# A Minibinder for a PRD Domain Protein, Substitution by Substitution

The target is a PRD domain-containing protein from the bacterium *Lentibacillus* sp. JNUCC-1, and the stretch used here may be only one domain of it. PRD domains are best known from bacterial regulators that respond to sugar uptake.

Target sequence: MNMEDYRKRLDILIEQSVITKTAYDVAFSAFDELTKILGKSDITQAEMLFTHLPMALTRTNSGEEVEKPNDAIMEEVRASEHFDTAQAQVDFVERKWGKDSLMANDNIYICITQR

The site is built mostly from helices. Ile12, Leu13, Met48, Met55, Ile73 and Ile110 supply greasy surface. Around them lie charged residues, including Lys8, Arg9, Glu15, Arg59 and Asp106, and polar ones such as His52 and Asn107. A loop running through Glu67, Lys68, Pro69 and Asn70 forms one edge.

The binder is an 87-residue minibinder with three helices, of which helices 1 and 3 and the loop before helix 1 meet the target.

Starting binder sequence: NRSLFSALRSDLKDMQELRPVIAKGSKETRELFERRLSAFKKIIEQGEASDDPADQKRARATGLRMAKGLYAIVGPVLQQIIDARNN

Structure prediction before any mutation:
Amino acid sequence: MNMEDYRKRLDILIEQSVITKTAYDVAFSAFDELTKILGKSDITQAEMLFTHLPMALTRTNSGEEVEKPNDAIMEEVRASEHFDTAQAQVDFVERKWGKDSLMANDNIYICITQR
Amino acid sequence: NRSLFSALRSDLKDMQELRPVIAKGSKETRELFERRLSAFKKIIEQGEASDDPADQKRARATGLRMAKGLYAIVGPVLQQIIDARNN
Repeated sequence: MNMEDYRKRLDILIEQSVITKTAYDVAFSAFDELTKILGKSDITQAEMLFTHLPMALTRTNSGEEVEKPNDAIMEEVRASEHFDTAQAQVDFVERKWGKDSLMANDNIYICITQR
Repeated sequence: NRSLFSALRSDLKDMQELRPVIAKGSKETRELFERRLSAFKKIIEQGEASDDPADQKRARATGLRMAKGLYAIVGPVLQQIIDARNN
């Protein structure tokens, strides 16, 4: 899935009122950043992450309760060879979102390191 | 043990909110999605209710695989909608 493919999917999600415009824009920017981090124009294993991310950001705006990551899960995440990539994506999303994105962060760590 | 399943609960919410997208799929796809969604919810509930850490770990591992399968249903439906617009 490249940038053009992802944009078309985001267009459907926003059209169906699944995501907000702000979540659309942050998710698109996060995909672009991951392509730069990986040095790839096509990302095959991030499809789940990039469907979840805009949906989680949309729920964050609704004021849903945010749960802290499980300590045992986070220990496994930190031990992963992909942890640095996961951390870079979390940091990027927080910068672009401009708010606490804890609900989305959990799945970023898990999707990159365990899925 | 609730925190162990929080990410799967988030995936469950995704699937529930993606029903309008799935509604555009074939009858077979919609029926498959609902069957797998029901099974996914049950695995989460069983894991959350268990007192045995080994059962919790197994339920979480099963839940991760089931979530992957559910997103694998959603992707082709999204692509089908995109392809229909290009024709």

In the starting model, the binder's Leu78, Ile81 and Ile82 covered the target's Ile12, while Asp14 and Glu17 formed salt bridges with Arg59. Each candidate below was compared with the template, meaning the best design so far. All structures and effects here were computed, the effects from a structure prediction model's scoring of the interface, and none was measured.

## Leu64Glu

The first candidate carried one substitution, Leu64Glu, in helix 3. Leu64 had packed against Arg115, the last residue of the target chain.

Once the Leu64Glu variant was adopted, the binder was predicted to bind the target as before, so the template stayed unchanged. Glu64 made no steady contact with the target. The likely inference is that the lost packing against Arg115 had contributed little.

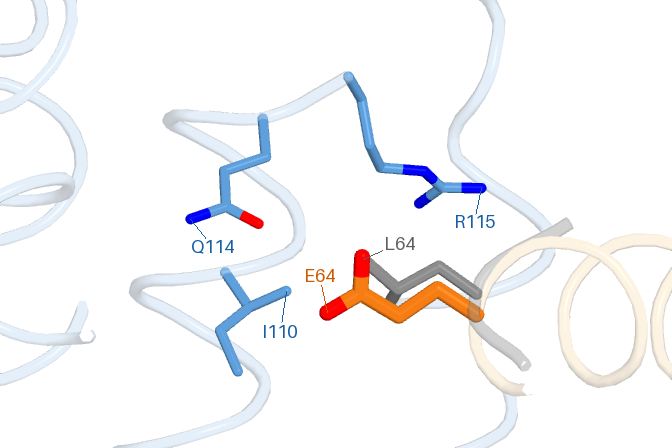
The Leu64Glu substitution, with the old side chain in gray, the new one in orange and the target's Ile110, Gln114 and Arg115 in blue. Only one of the repeated predictions is pictured each time, with dashes for its possible hydrogen bonds; the text counts only contacts that most of the models share.

## Leu8Glu and Arg85Leu

This candidate paired Leu8Glu in helix 1 with Arg85Leu near the end of helix 3. Leu8 had only grazed the target's Arg115, whereas Arg85 had formed a salt bridge with Glu15.

With both changes made to the binder, the predicted outcome for binding was a steep decline, and neither was kept. Glu8 and Leu85 had no steady target contacts. New contacts elsewhere, a backbone-to-backbone hydrogen bond between Ser3 and Asn70 and packing of Ala7 on Ile110, did not make up for it. Uncharged leucine cannot pair with Glu15, which probably hurt, but the share due to Leu8Glu is unknown.

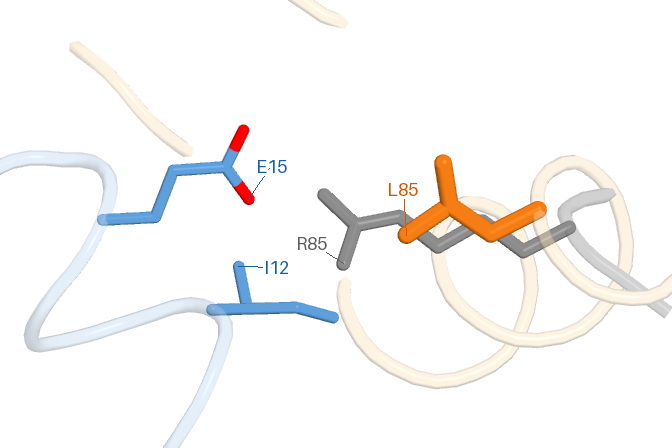
The Arg85Leu substitution beside the target's Ile12 and Glu15.

## Ala7Leu and Tyr71Glu

Here Ala7Leu in helix 1 was combined with Tyr71Glu in helix 3. Ala7 had brushed the target's Asn107 and Ile110, and Tyr71 had packed on Met48 and Thr51.

Scoring of Ala7Leu with Tyr71Glu placed the candidate level with the template in predicted binding, and the template was retained. Leu7 packed on Ile110 and Gln114. Glu71 kept contact with Met48 and gained a hydrogen bond to His52. At the loop, Arg2 now packed on Glu67 and Ser3 made a backbone hydrogen bond to it, while Arg60 lost its packing on Ile73. These gains and losses may have offset one another.

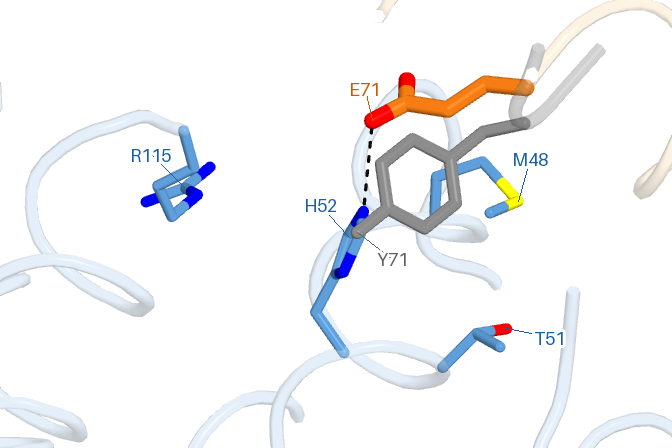
The Tyr71Glu substitution near the target's Met48, Thr51, His52 and Arg115.

## Lys68Ile

The single substitution was Lys68Ile in helix 3, where Lys68 had packed on the target's Met48.

Predicted binding, given Lys68Ile, stayed level, and the template kept its lysine. Ile68 packed on Arg115 instead of Met48. One modest contact had replaced another, which may be why little changed.

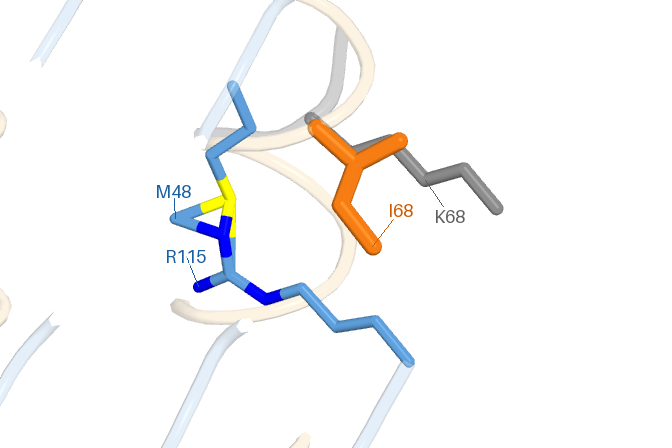
The Lys68Ile substitution between the target's Met48 and Arg115.

## Arg2Asn

Arg2Asn fell in the loop before helix 1. Arg2 had formed a salt bridge with the target's Glu67.

Under Arg2Asn, predicted affinity for the target held steady, and the arginine stayed in the template. Asn2 had no steady contact with the target. Asparagine carries no charge, so the salt bridge was gone, yet in this version of the interface it seems to have counted for little.

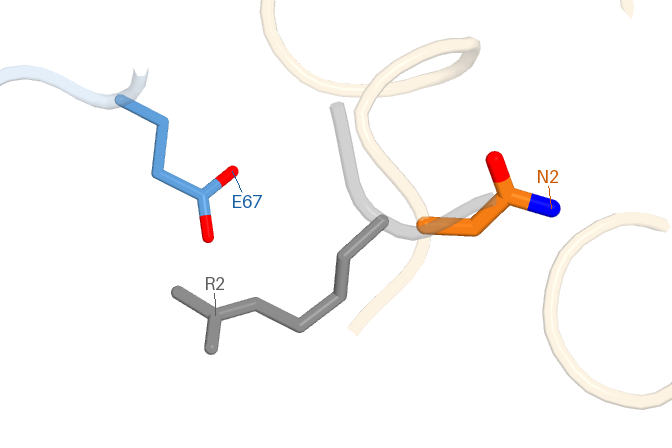
The Arg2Asn substitution near the target's Glu67.

## Ser3Gly and Val21Ile

This candidate joined Ser3Gly in the loop to Val21Ile in helix 1. Ser3 had packed on the target's Asn70 and hydrogen-bonded to it, and Val21 had lightly touched Leu13 and Gln16.

With both made, the binder was predicted to grip the target about as tightly as the template did, so neither was carried forward. Gly3 still reached Asn70 through a backbone-to-backbone hydrogen bond. Ile21 made only light contacts, now with Ile12, Leu13, Gln16 and Val18, and Arg85 gained packing on Ile12. Glycine has no side chain to offer, but the backbone link to Asn70 may have covered for the loss.

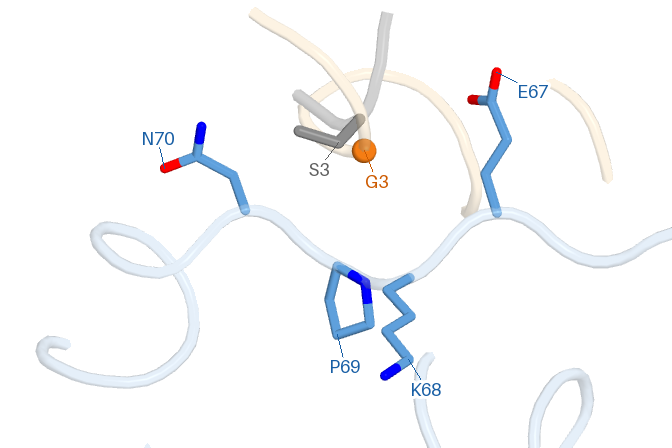
The Ser3Gly substitution beside the target's Glu67, Lys68, Pro69 and Asn70.

## Asn1Ser and Leu64Tyr

Asn1Ser, at the start of the chain, came together with Leu64Tyr in helix 3. Asn1 had no steady target contact, and Leu64 still packed on Arg115.

Once the Asn1Ser and Leu64Tyr variant was adopted, the binder was predicted to bind the target more tightly. Both substitutions entered the template. Tyr64 packed on Ile110, Ser1 lightly touched the loop from Glu67 to Asn70, and Arg85 gained packing on Ile12. Lys13 lost a salt bridge with the target's Glu64. Tyrosine's large aromatic ring probably suits greasy Ile110, although the pair was never separated.

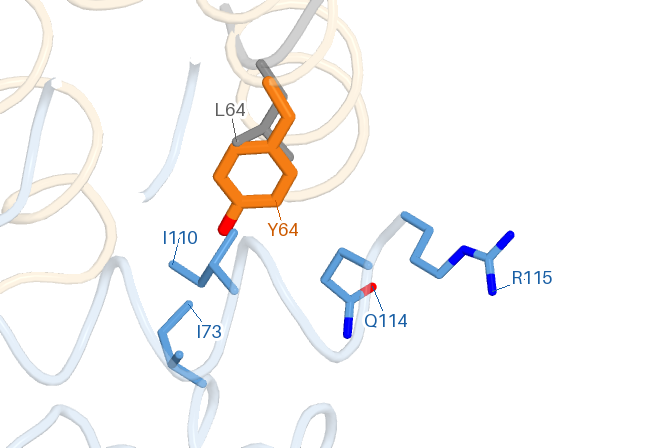
The Leu64Tyr substitution near the target's Ile73, Ile110, Gln114 and Arg115.

## Glu17Ala and Ala72Gly

Glu17Ala in helix 1 was tried with Ala72Gly in helix 3. Glu17 had held a salt bridge with the target's Arg59, and Ala72 had grazed Glu47.

With these changes made to the binder, the predicted outcome for binding was a large decline, and the template was left alone. Ala17 only skimmed Val18 and Met55, and Gly72 had no steady contact. Asp11 and Tyr71 each gained a hydrogen bond to His52, but Ser10 lost its backbone hydrogen bond to Arg59 and Arg85 its packing on Ile12. Alanine cannot answer the positive charge of Arg59, a plausible part of the cost; the glycine's part is unresolved.

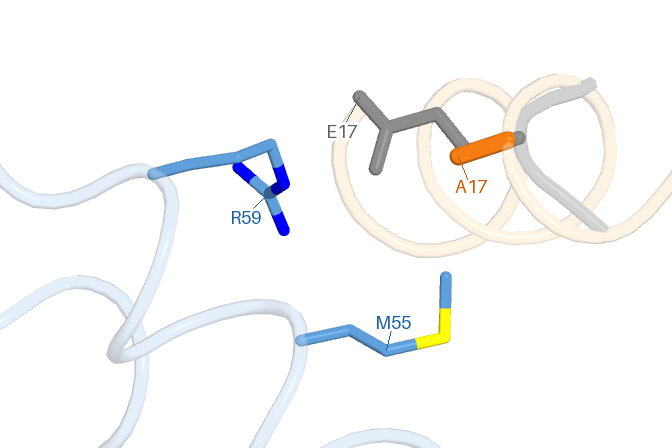
The Glu17Ala substitution near the target's Met55 and Arg59.

## Asp11Tyr

Asp11Tyr stood alone in this candidate. Asp11, in helix 1, had hydrogen-bonded to the target's Asn107.

Scoring of Asp11Tyr against the target placed it above the template in predicted binding, and Tyr11 was carried forward. It kept a hydrogen bond to Asn107 while packing on Met48, His52 and Asn107. Tyr71 also gained packing on Glu47, and Arg60 lost its packing on Ile73. The likely reason is that tyrosine offers both a polar group and a broad aromatic surface, where aspartate offered only the first.

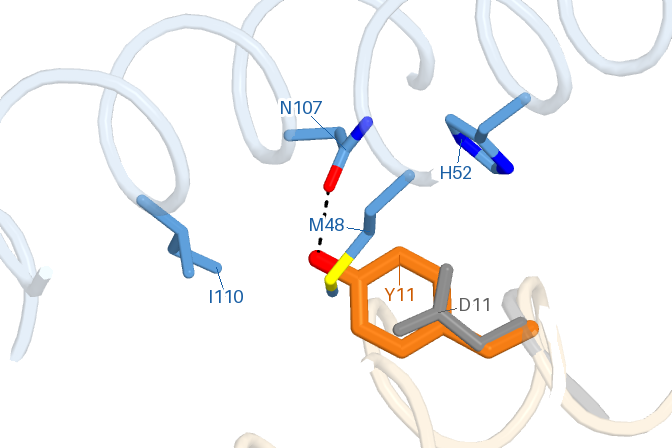
The Asp11Tyr substitution among the target's Met48, His52, Asn107 and Ile110.

## Leu18Val

Leu18Val shortened a greasy side chain in helix 1. Leu18 had packed on the target's Met55.

Predicted binding, given Leu18Val, stayed level, and the leucine remained in the template. Val18 of the binder only skimmed Met55, while Val21 gained packing on Gln16 and Leu78 on Leu13. Those additions may have compensated for the smaller side chain.

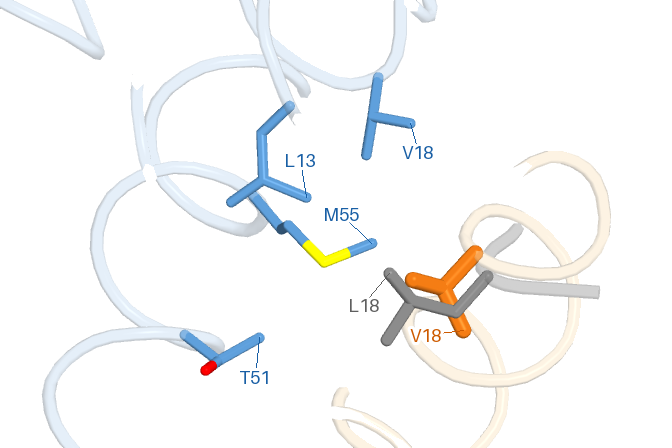
The Leu18Val substitution near the target's Leu13, Val18, Thr51 and Met55.

## Leu4Phe and Arg85Met

Leu4Phe in the loop was paired with Arg85Met in helix 3. Leu4 had packed on the target's Asn70 and Ile73. Arg85 had packed on Ile12 and formed its salt bridge with Glu15.

Under Leu4Phe and Arg85Met, predicted affinity for the target went down, and both were dropped. Phe4 kept only Asn70, and Met85 barely met Ile12 and Glu15. Arg60 regained packing on Ile73. Arg2, which in the current template gripped the loop, lost its packing on Glu67, its side chain's hydrogen bond to that residue's backbone, and a backbone-to-backbone hydrogen bond with Lys68. Uncharged methionine cannot replace the salt bridge, which may explain part of the loss.

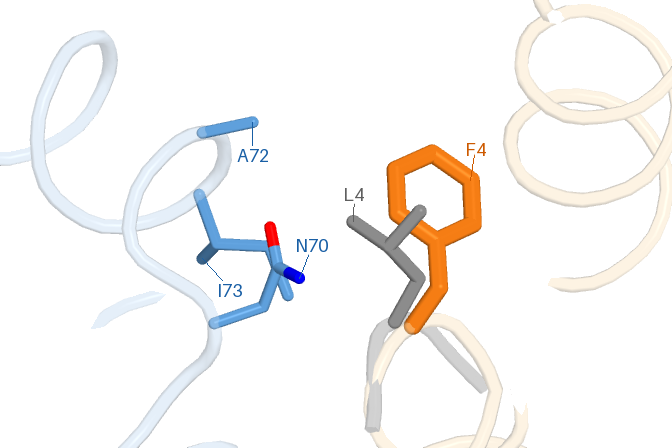
The Leu4Phe substitution near the target's Asn70, Ala72 and Ile73.

## Ile81Phe

Ile81Phe enlarged a helix 3 side chain that had packed on the target's Ile12.

With Ile81Phe made, the binder was predicted to grip the target about as tightly as the template did, so isoleucine was retained. Phe81 packed on Ile12 and Gln16. Ser10 gained a hydrogen bond to His52, Val21 packed on Gln16 and Lys68 on Gln45, while Arg85 lost its packing on Ile12. Both side chains are greasy, which probably explains why Ile12 stayed covered.

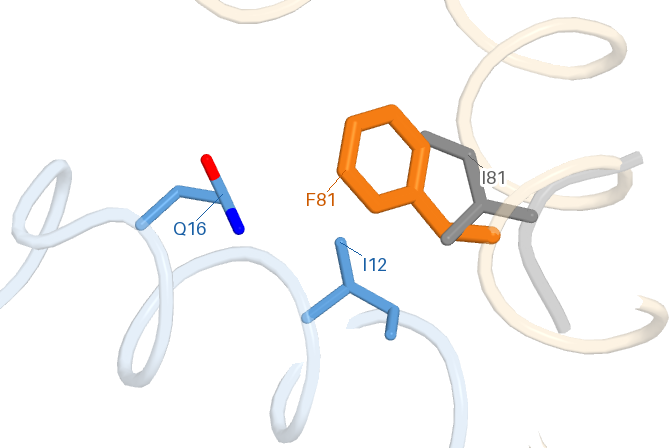
The Ile81Phe substitution against the target's Ile12 and Gln16.

## Asn86Lys

Asn86Lys lay near the end of helix 3, where Asn86 had just brushed the target's Lys8.

Once the Asn86Lys variant was adopted, the binder was predicted to bind the target as before, and the template did not change. Lys86 packed on Lys8, bringing two positive charges close together. Their repulsion may have cancelled any benefit of the added packing.

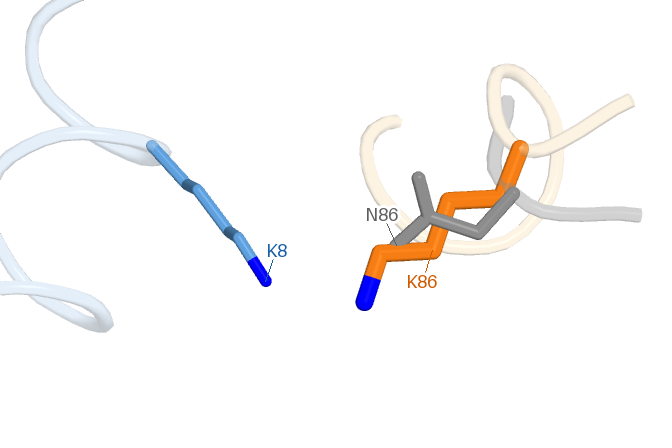
The Asn86Lys substitution beside the target's Lys8.

## Ser6Ile

Ser6Ile was in helix 1, where Ser6 had lightly touched the target's Met103 and Asp106.

With this change made to the binder, the predicted outcome for binding was a decline, and serine was kept. Ile6 packed on Glu67, and Ser3 gained a hydrogen bond to Asn70. Arg2, however, lost its contacts with Glu67 and its backbone pairing with Lys68. Isoleucine gives acidic Glu67 no charged partner, so it was probably a poor exchange for the arginine.

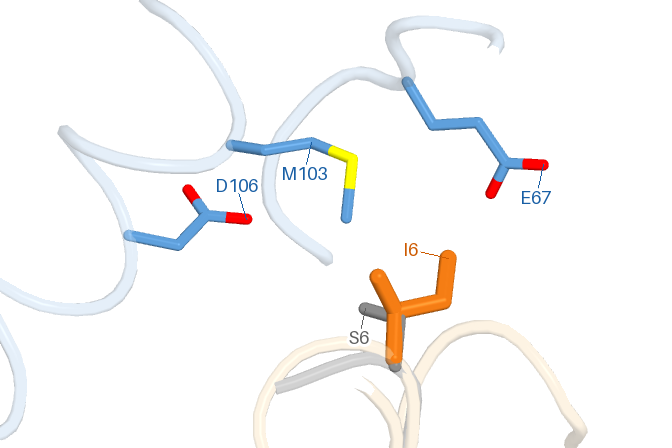
The Ser6Ile substitution near the target's Glu67, Met103 and Asp106.

## Tyr11Pro and Leu78Phe

Tyr11Pro in helix 1 was joined with Leu78Phe in helix 3. Tyr11 had packed on the target's Met48, His52 and Asn107 and hydrogen-bonded to Asn107. Leu78 had packed on Arg9 and Ile12.

Scoring of Tyr11Pro with Leu78Phe placed the candidate below the template in predicted binding, and neither was kept. Pro11 packed only on His52, while Phe78 held Arg9 and Ile12 and added Leu13. Ala7 gained a backbone hydrogen bond to Asn107, and Ala67 packed on Met48. Arg2 again lost its contacts with Glu67 and Lys68. Proline lacks tyrosine's aromatic ring and hydroxyl, a likely handicap, though Leu78Phe was not tested alone.

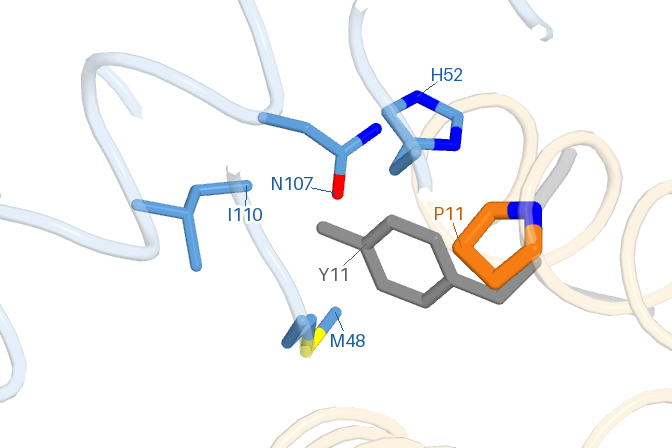
The Tyr11Pro substitution near the target's Met48, His52, Asn107 and Ile110.

## Arg2Trp and Lys68Met

Arg2Trp in the loop came with Lys68Met in helix 3. In the template, the side chain of Arg2 hydrogen-bonded to the backbone of the target's Glu67, Ser101 and Leu102, formed a salt bridge with Asp106, and packed on Glu67, Pro69 and Met103. Its backbone hydrogen-bonded to Asn70 and to the backbone of Lys68. The binder's own Lys68 only grazed Gln45 and Met48.

Predicted binding, given Arg2Trp and Lys68Met, dropped, and the template was unchanged. Trp2 merely skimmed Glu67. Met68 packed on Met48, Ser10 gained a hydrogen bond to Asn107, and Tyr64 packed on Gln114. Tryptophan has no positive charge for Asp106, which probably mattered, though the two substitutions were not separated.

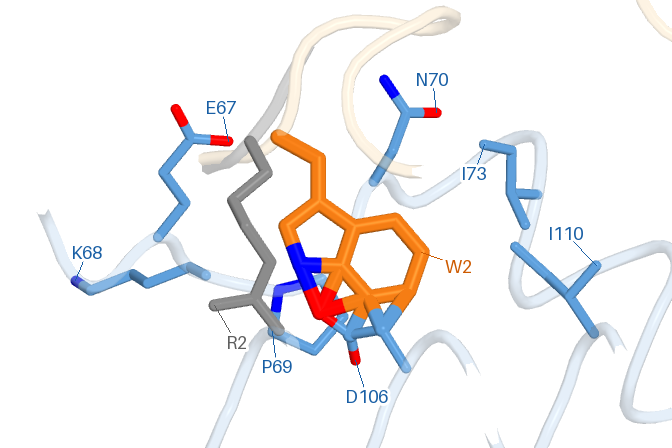
The Arg2Trp substitution near the target's Glu67, Lys68, Pro69, Asn70, Ile73, Asp106 and Ile110.

## Arg35Thr and Pro76Glu

Arg35Thr in helix 2 was paired with Pro76Glu in helix 3. Neither original residue had a steady contact with the target.

Under Arg35Thr and Pro76Glu, predicted affinity for the target held steady, and neither was adopted. Thr35 and Glu76 made no steady contact either. Elsewhere, Ala67 packed on Met48 and Lys13 came close to like-charged Arg59. Arg2 lost Met103, Ser10 its backbone hydrogen bond to Arg59, and Arg85 its packing on Ile12. Both positions sit away from the target, which fits the small effect.

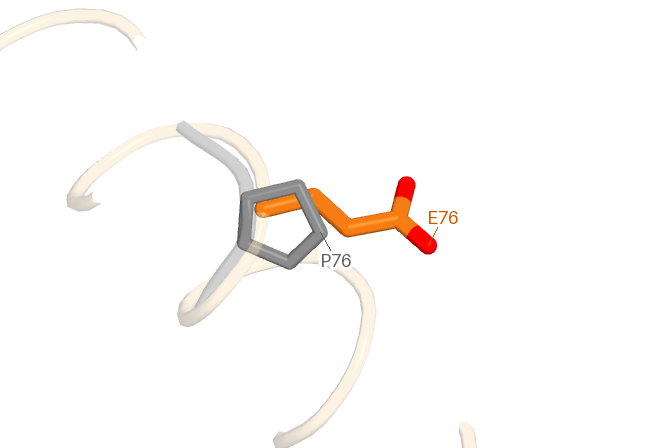
The Pro76Glu substitution, with no target residue close enough to be drawn.

## The best design

The best design was the template carrying Asn1Ser, Asp11Tyr and Leu64Tyr. Its predicted binding was much stronger than that of the starting binder, and its interface was modelled with confidence.

Final binder sequence: SRSLFSALRSYLKDMQELRPVIAKGSKETRELFERRLSAFKKIIEQGEASDDPADQKRARATGYRMAKGLYAIVGPVLQQIIDARNN

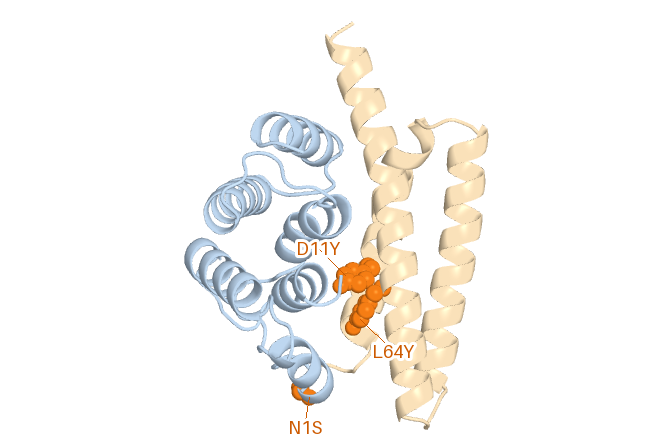
The whole final complex, with the target in pale blue, the binder in pale orange and the side chains that differ from the start shown as orange spheres.

## What this target wants from a binder

The predictions favor an aromatic residue with a polar group at binder position 11, facing the target's Met48, His52 and Asn107. Tyrosine there outdid aspartate on its own, and proline did worse in a pair. Tyrosine also looks favorable at position 64 against Ile110, though its gain was shared with Asn1Ser. Leucine and glutamate at 64 were predicted to be equivalent.

Charge matching appears to matter at the rim. Arginine at 85 facing Glu15, and glutamate at 17 facing Arg59, are the safer choices, because both pairs of changes that removed Arg85 and the one that removed Glu17 were predicted to weaken binding. None of these tested the residue alone. Arginine at 2 suits the loop around Glu67 and nearby Asp106 in the final arrangement. Asparagine there cost nothing in the starting design, so its value seems to depend on context.

Greasy side chains at 78, 81 and 82 should keep Ile12 covered. Position 81 accepted phenylalanine and position 18 accepted valine without predicted loss, so exact shape seems less critical there.

The predictions advise against a bulky greasy residue at position 6, where isoleucine coincided with the loss of Arg2's grip on the loop. They also give little reason to spend substitutions on positions 35 and 76, which do not reach the target.